Side-chain replacements in a minibinder against an EthD domain-containing protein

The binder covers a mostly helical surface on an EthD domain-containing protein from Gammaproteobacteria, extending across a short loop to the start of a strand. This surface mixes aliphatic and aromatic side chains with charged ones. All structures and binding effects described here are computed, and none of the binders has been made or assayed.

Target sequence: MMRIIKTMMLCSLAIAFTSQVSAQGNNGRGKCMQPFGISFYAVKAGYEDEWLALYMKWHYPLMEYALEHGTLLEHKLLVPDGHGIEAQWSFAASFLYPAAQGRASAPLDRAEQIQELFGERMDDYVAGEKRRWELTLSHWDTDFIELDKSESPLSVYLPSRGGCHS

Starting binder sequence: NEVLRNMLKTGNPDLIQAALRKAIEQAAKKDEEMARQVQRVVDRVDAKVAGGQSHGLFTDEDKAYLKSVLDELD

Folding the sequences together gives this model.
């Protein structure tokens, strides 16, 4: 009798918790939005080709490592394509993360990744990244919250910032 | 610790901050005073990065101190 009563009480609590979760999900519209970020680089004029070659050699393999391990979903390297207004950056790198891992959780262990990828060439890695950074005039990262155009303006700021779980 | 030294040598703020976070974790396992002193270096670097600096993140004193910390942690 007591075990049956406890089971029924636990089921009632589960229903209550389910109702809270459902209400919260409905109120926040429940869509999981994958975190998105862009790193911008202003590169010394005339050195864009060298900077890009160094990026592809010494930095891009870290992005490929993340893509292969599922800690990064998409990575793009971008250049400005516009008229009339000069861009204040030379290259941009975009990152799409799994919602559960977000920017705060990626990369998981940069030191281990560097050792695995470049440990046999560590002096060359350091020299290459040092040179790439010397060619970088400024750098900044911007994280984005995607607006949900199907929701009211207030609800578009709720709560898919890396809070989604698979 | 060789990888952490190498990350610091790049001058890249993202690699520097990652290396410093790892150094604090290791220092905290060994010596709480060391971890507090490394944390003060981290706070200075983080303030410079938050202020938009991409270069010149370390004083000479902080570089020397971090080298001594990494040597002791070996």
């Amino acid at each position: 009798m007591m075990r049956i009563i406890k089971t029924m009480m636990l089921c009632s609590l589960a229903i209550a918790f389910t109702s809270q979760v459902s209400a919260q999900g409905n109120n926040g519209r429940g869509k999981c939005m994958q975190p998105f970020g862009i790193s911008f680089y202003a590169v010394k004029a005339g050195y864009e080709d060298e900077w890009l070659a160094l990026y592809m050699k010494w930095h891009y393999p870290l992005m490929e490592y993340a893509l292969e391990h599922g800690t990064l979903l998409e990575h793009k390297l971008l250049v400005p394509d516009g008229h009339g207004i000069e861009a204040q950056w030379s290259f941009a790198a975009s990152f799409l993360y799994p919602a559960a891992q977000g920017r705060a959780s990626a990369p998981l262990d940069r030191a281990e990744q560097i050792q695995e990828l470049f440990g046999e060439r560590m002096d060359d890695y350091v020299a290459g990244e040092k040179r790439r950074w010397e060619l970088t005039l400024s750098h900044w990262d911007t994280d984005f919250i995607e607006l949900d155009k199907s929701e009211s303006p207030l609800s578009v700021y709720l709560p898919s910032r890396g809070g989604c779980h698979s | 610790n060789e990888v952490l030294r190498n990350m610091l040598k790049t001058g890249n703020p993202d690699l520097i901050q990652a290396a410093l976070r790892k150094a604090i974790e290791q220092a905290a396992k060994k010596d709480e005073e060391m971890a507090r002193q490394v944390q003060r270096v981290v706070d200075r670097v983080d303030a410079k990065v938050a202020g938009g600096q991409s270069h010149g993140l370390f004083t000479d004193e902080d570089k020397a101190y971090l080298k001594s910390v990494l040597d002791e942690l070996d």

In the 74-residue starting binder, helix 1, the following loop and helix 2 lie against the target between Asp109 and Trp133, while a later loop reaches target Thr136. Each variant is made from, and compared with, the best design so far, called the incumbent. Replacements are carried forward only when a variant becomes the incumbent.

1. His55Trp reduces predicted binding. In the binder's later loop, His55 forms a hydrogen bond to the backbone of target Thr136, whereas the tryptophan variant cannot be placed reliably on the target. The larger indole probably cannot present its hydrogen-bond donor where the compact imidazole does. The starting design remains the incumbent.

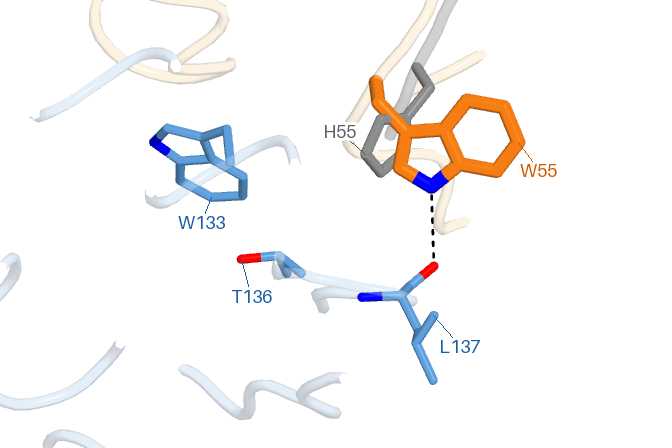
His55Trp beside target Trp133, Thr136 and Leu137, with the old side chain in gray, the new one in orange and target residues in blue. These views use one predicted model apiece and draw its polar contacts as dashes; some don't hold up in repeat predictions, and the text doesn't count them.

2. Leu4Gln + Pro13Asn has a large negative predicted effect. Binder Leu4, in helix 1, only grazes target Ala111, and binder Pro13, in helix 2, rests against target Trp133. With both made polar, no dependable binding arrangement emerges. Loss of nonpolar packing is a plausible cause, but the two replacements cannot be separated here.

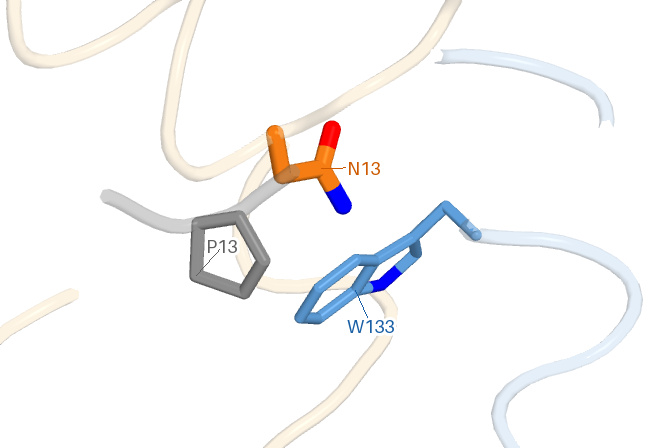
Pro13Asn near target Trp133, with the variant superimposed on the incumbent's pose.

3. With Leu15Asn, predicted binding is greatly improved. The leucine in binder helix 2 lies against target Arg110; the asparagine instead forms hydrogen bonds to both Arg110 and Tyr125 of the target. Binder Thr10 also gains packing against that tyrosine. An amide can both accept and donate hydrogen bonds, so it probably suits the guanidinium and hydroxyl groups here better than a hydrocarbon does. This variant becomes the incumbent.

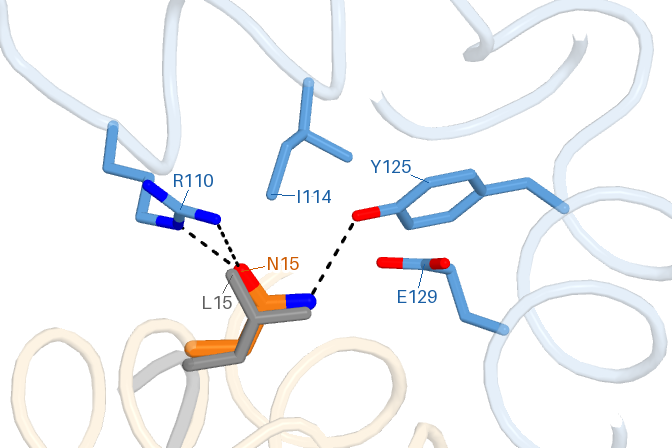
Leu15Asn among target Arg110, Ile114, Tyr125 and Glu129.

4. Thr10Trp sharply reduces predicted binding. At the end of binder helix 1, Thr10 nestles against target Tyr125, Val126 and Glu129, and its backbone forms a hydrogen bond with that of target Lys130. The variant has no well-defined position on the target. Where two backbones approach this closely, there is probably too little room for an indole.

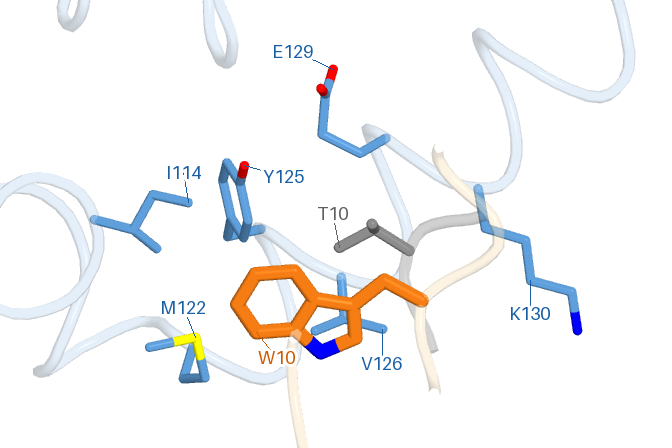
Thr10Trp with nearby target residues, including Tyr125, Val126, Glu129 and Lys130.

5. For Thr10Tyr, the predicted effect is strongly negative. The threonine's fit against target Tyr125, Val126 and Glu129 again gives way to an uncertain complex. Tyrosine retains a hydroxyl but carries it at the far end of a ring, so both results at this position point to bulk as the likely problem. The binder keeps Thr10.

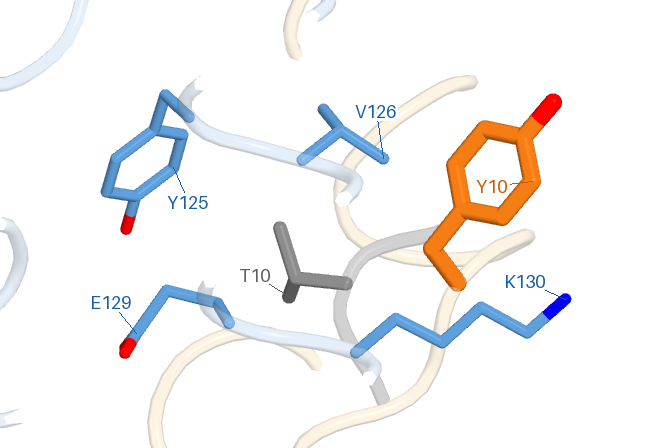
Thr10Tyr beside target Tyr125, Val126, Glu129 and Lys130.

6. Predicted binding is reduced by His55Phe. The binder loop exchanges its hydrogen bond to the backbone of target Thr136 for a glancing contact with target Leu137. Phenylalanine has no polar group in its ring. Taken with the tryptophan result, this suggests that the position needs a suitably placed hydrogen-bonding group, and that an aromatic ring alone is insufficient.

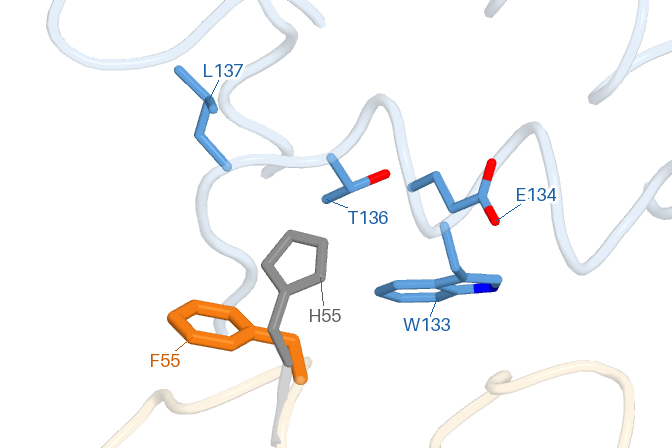
His55Phe near target Trp133, Glu134, Thr136 and Leu137.

7. Val3Gln + Asn12Tyr greatly reduces predicted binding. In the incumbent, Val3 of helix 1 sits against target Ala111 and Gln115, while the loop residue Asn12 hydrogen-bonds to target Glu129 and contacts target Trp133. The variant's placement is unreliable. Either a longer, polar side chain at position 3 or a bulky ring at position 12 could be responsible, as could both.

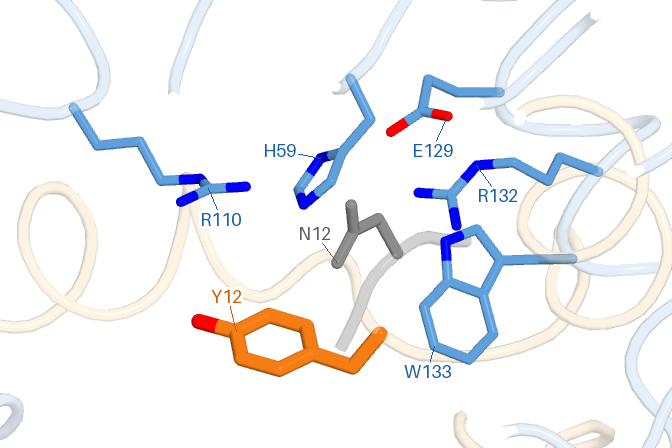
Asn12Tyr, overlaid on the incumbent's pose, near target Arg110, Glu129, Arg132 and Trp133.

8. The predicted effect of Met7Glu is large and negative. From binder helix 1, Met7 stretches across target Arg110, Ala111 and Ile114; with glutamate, no convincing complex is obtained. Although an acid might pair with the arginine, the alanine and isoleucine offer only nonpolar surface, and burying a carboxylate against them is probably costly.

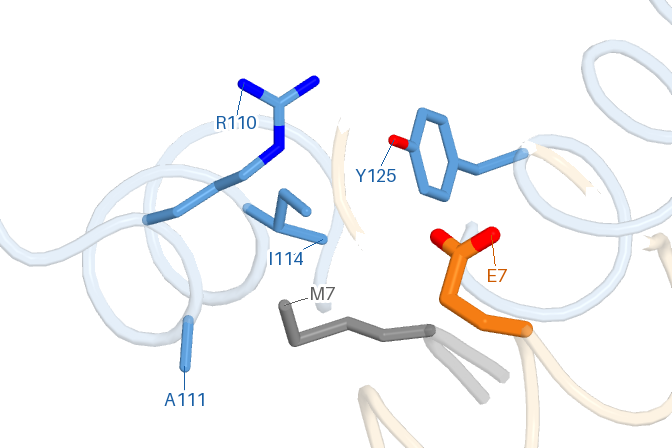
Met7Glu, superimposed on the incumbent's pose, with target Arg110, Ala111, Ile114 and Tyr125.

9. Gly11Val leaves predicted binding much reduced. Gly11 lies in the loop between binder helices 1 and 2 and only brushes target Trp133, so its contacts do not explain why the variant lacks a settled position. Glycine can adopt backbone angles that are unfavorable for a β-branched residue, and this turn may depend on them.

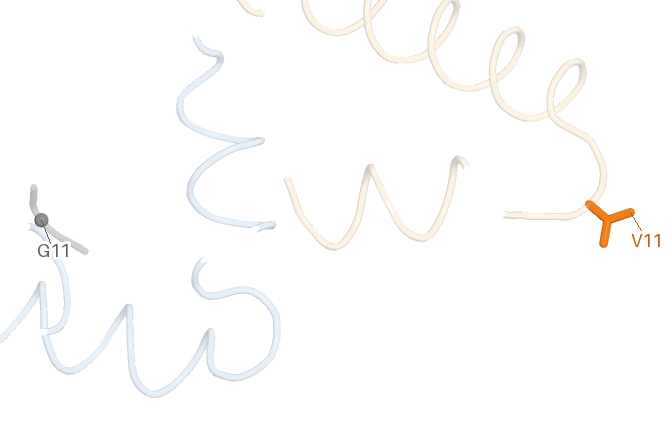
Gly11Val, overlaid on the incumbent's pose, with no target residue near enough to be drawn.

10. Predicted binding is essentially unchanged by Lys9Asp + Lys22Arg. At position 9 of binder helix 1, aspartate makes the same marginal contact with target Val126 and Lys130 as lysine does. In helix 2, Arg22 preserves the salt bridge to target Asp109. The retained positive charge there and the peripheral location of position 9 probably account for the result. Neither replacement is carried forward.

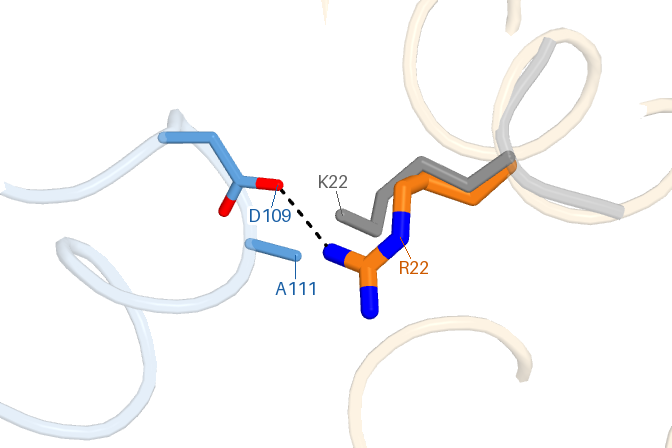
Lys22Arg beside target Asp109 and Ala111, with the incumbent superimposed on the variant's pose.

11. Asn6Glu has a roughly neutral predicted effect. Both side chains, on binder helix 1, lie against target Met122 and Val126. Glutamate also brings a negative charge close to target Asp123, apparently at little net cost, perhaps because its flexible tip can remain solvated. The incumbent retains Asn6.

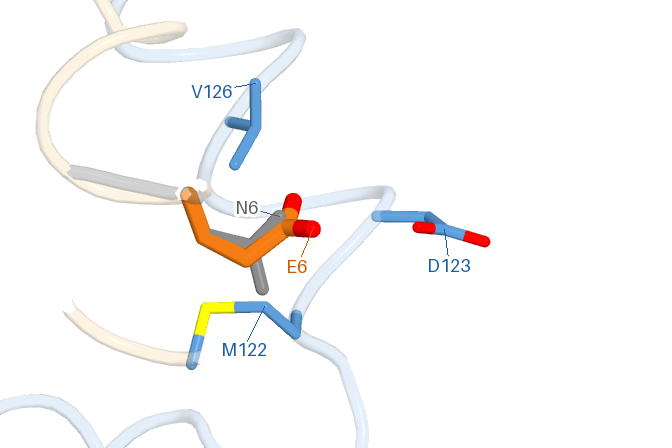
Asn6Glu near target Met122, Asp123 and Val126, with the incumbent overlaid on the variant's pose.

12. Ser54Val improves predicted binding. In the binder's later loop, serine contacts target Trp133; valine keeps that contact and also reaches target Thr136, Ser138 and His139. A backbone-to-backbone hydrogen bond appears between binder Gly52 and target His139. The branched, nonpolar side chain probably fills the space between the target's helix and strand more completely. This variant, carrying Asn15 and Val54, becomes the incumbent.

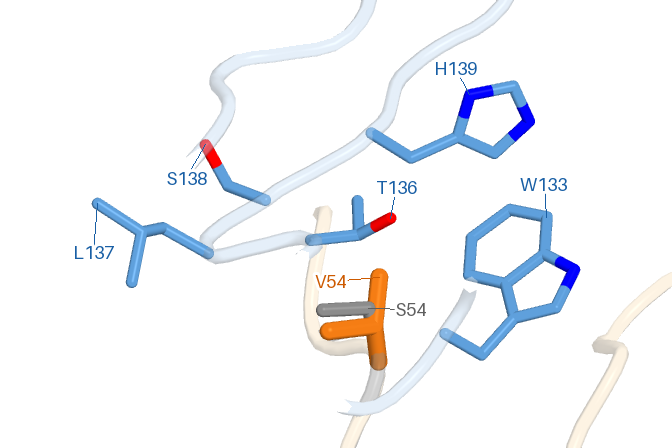
Ser54Val among target Trp133, Thr136, Leu137, Ser138 and His139.

13. Asn12Leu has a strongly negative predicted effect. The asparagine in the binder's first loop hydrogen-bonds to target Glu129 while resting on target Trp133, and the leucine variant cannot be positioned with any certainty. Leucine is similar in shape but lacks the amide, which suggests that polar bonding matters at this position.

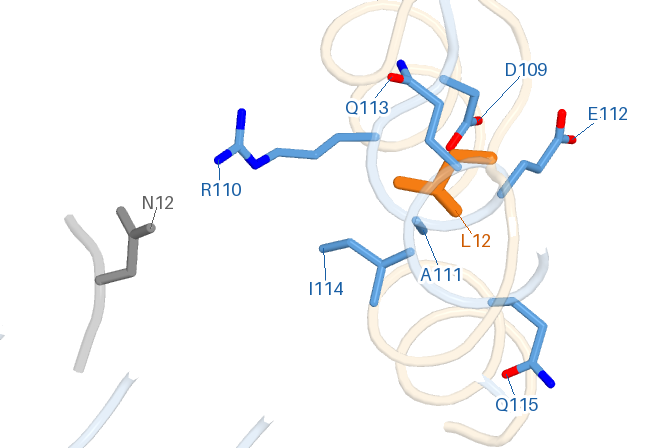
Asn12Leu, with the variant superimposed on the incumbent's pose and target residues Asp109 to Gln115 drawn.

14. With Met7Ile, predicted binding is greatly reduced. Isoleucine on binder helix 1 still meets target Ala111 and Ile114, but the methionine's contact with target Arg110 is lost. Hydrophobic character alone therefore seems insufficient. Together with the glutamate result, this implies a preference for a side chain that is long and unbranched as well as nonpolar.

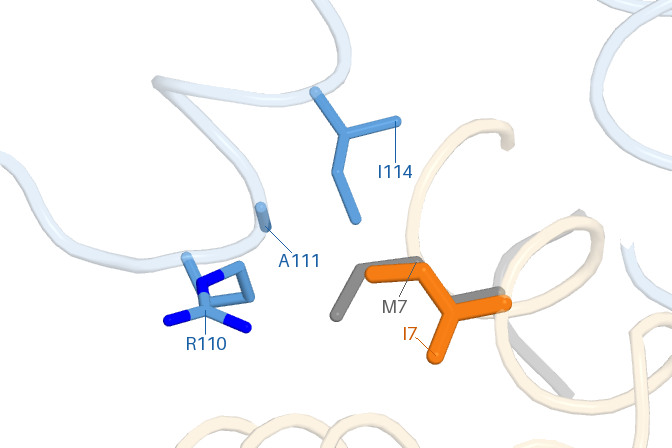
Met7Ile beside target Arg110, Ala111 and Ile114.

15. Asn12Thr sharply reduces predicted binding. Threonine in the binder loop touches target Glu129 and Trp133 but makes no hydrogen bond to the glutamate. The backbone hydrogen bonds from binder Thr10 to target Lys130 and from binder Gly52 to target His139 also disappear, as does the contact of binder Val54 with target Thr136. The asparagine's amide, which reaches farther than threonine's hydroxyl, may help hold the wider interface in register.

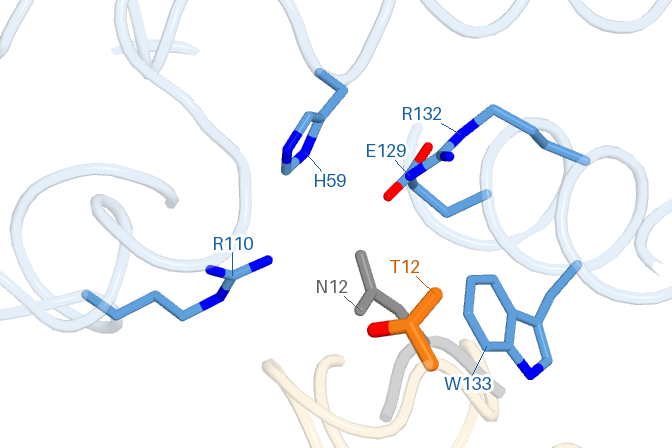
Asn12Thr among target His59, Arg110, Glu129, Arg132 and Trp133.

16. For Met7Val + Lys9Thr, the predicted effect is large and negative. Binder Met7 covers target Arg110, Ala111 and Ile114, whereas binder Lys9 only skims target Val126 and Lys130. The variant yields no trustworthy arrangement. A loss of reach at position 7 would agree with the isoleucine result, but both new residues are β-branched and may weaken helix 1, so neither can be singled out.

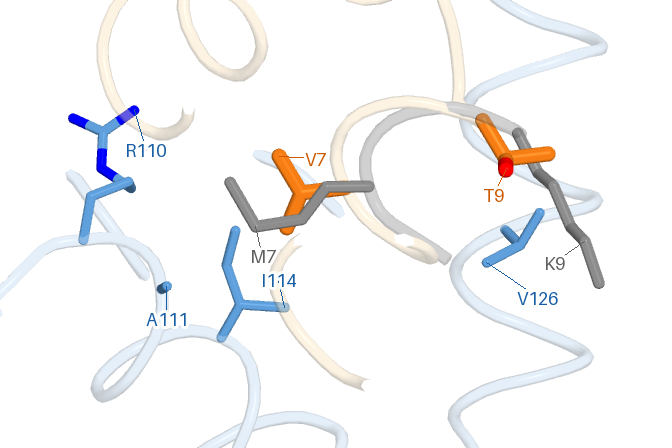
Met7Val + Lys9Thr with target Arg110, Ala111, Ile114 and Val126.

17. Predicted binding is much reduced by Leu4Glu. The leucine in binder helix 1 has only a faint contact with target Ala111, yet replacing it leaves the binding mode unresolved. The interface contacts do not account for so large an effect. Leucine may support the binder's own hydrophobic packing, which would also fit the earlier variant containing Leu4Gln.

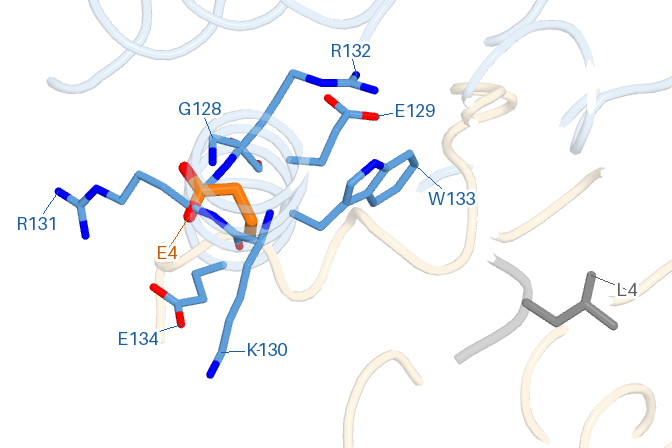
Leu4Glu, with the variant overlaid on the incumbent's pose and target residues Gly128 to Glu134 drawn.

18. Phe58Leu + Tyr65Phe has a positive predicted effect. Neither binder position, 58 in a loop or 65 in helix 4, contacts the target consistently before or after replacement. Elsewhere, binder Asp14 no longer lies close to the like-charged target Asp141, and the backbone hydrogen bond between binder Gly52 and target His139 is lost. These opposing changes do not clearly explain the gain, which may reflect repacking within the binder by either replacement or both. The pair is carried forward in the new incumbent.

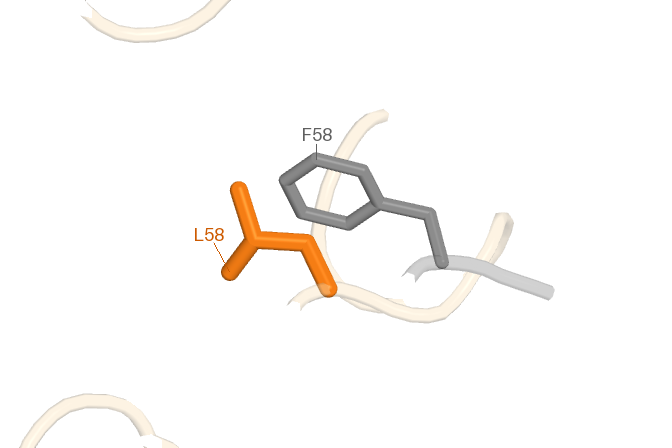
Phe58Leu, with no target residue close enough to be drawn.

19. Lys9Ile leaves predicted binding about the same. On binder helix 1, the lysine's light touch on target Val126 and Lys130 becomes firmer packing against Val126. Added nonpolar contact at the rim of the interface appears to bring little net benefit, and the incumbent keeps Lys9.

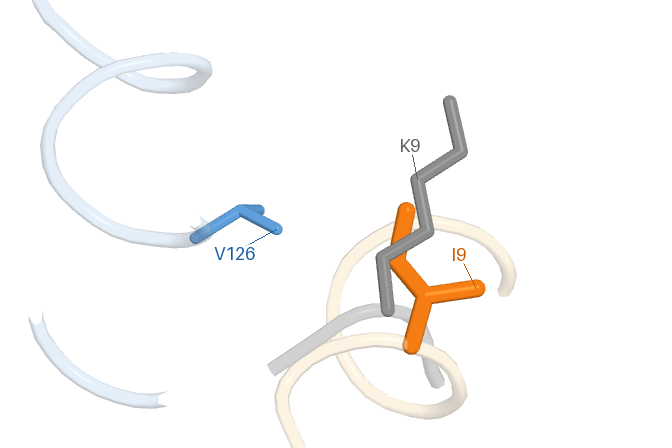
Lys9Ile beside target Val126.

The best design overall is variant 18, which carries Leu15Asn + Ser54Val + Phe58Leu + Tyr65Phe. Its predicted binding is greatly improved over that of the starting design, and its interface is modelled with confidence.

Final binder sequence: NEVLRNMLKTGNPDNIQAALRKAIEQAAKKDEEMARQVQRVVDRVDAKVAGGQVHGLLTDEDKAFLKSVLDELD

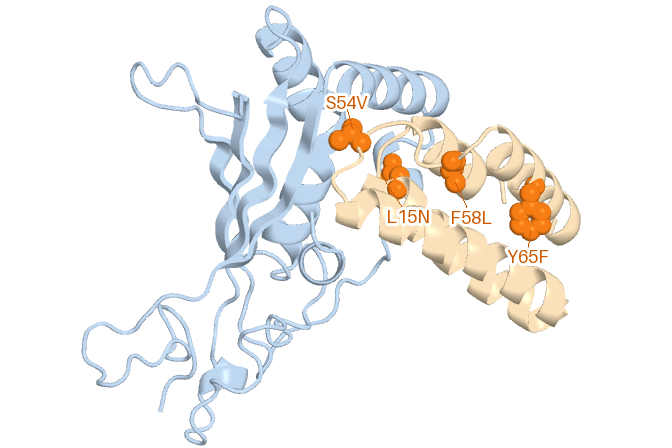
The whole final complex, with the target in pale blue, the binder in pale orange and the side chains that differ from the start as orange spheres.

Against the target's helices, the predictions favor closely fitted side chains. Binder position 7 is best served by a long, flexible, nonpolar methionine across target Arg110, Ala111 and Ile114, and position 10 by a small threonine against target Tyr125, Val126 and Glu129. Amides are favored at position 12, bonding to target Glu129, and at position 15, bonding to target Arg110 and Tyr125. Binder Val3, Asn6, Pro13 and Ala18 supply surrounding packing, and either lysine or arginine at position 22 pairs with target Asp109. Binder positions 6 and 9 tolerate some variation.

Toward the target's strand, the predictions favor a compact nonpolar valine at binder position 54, against target Trp133, Ser138 and His139, and histidine at position 55, which in the final design hydrogen-bonds to the backbone of target Trp133 and Thr136. Binder Leu58 and Phe65 are favored as a pair. The binder changes to avoid, on these predictions, are large aromatic residues at position 10, acidic or β-branched residues at 7, loss of the amide at 12, and phenylalanine or tryptophan at 55. An acid in place of Leu4 and valine in place of Gly11 are also disfavored, although both positions make little contact with the target.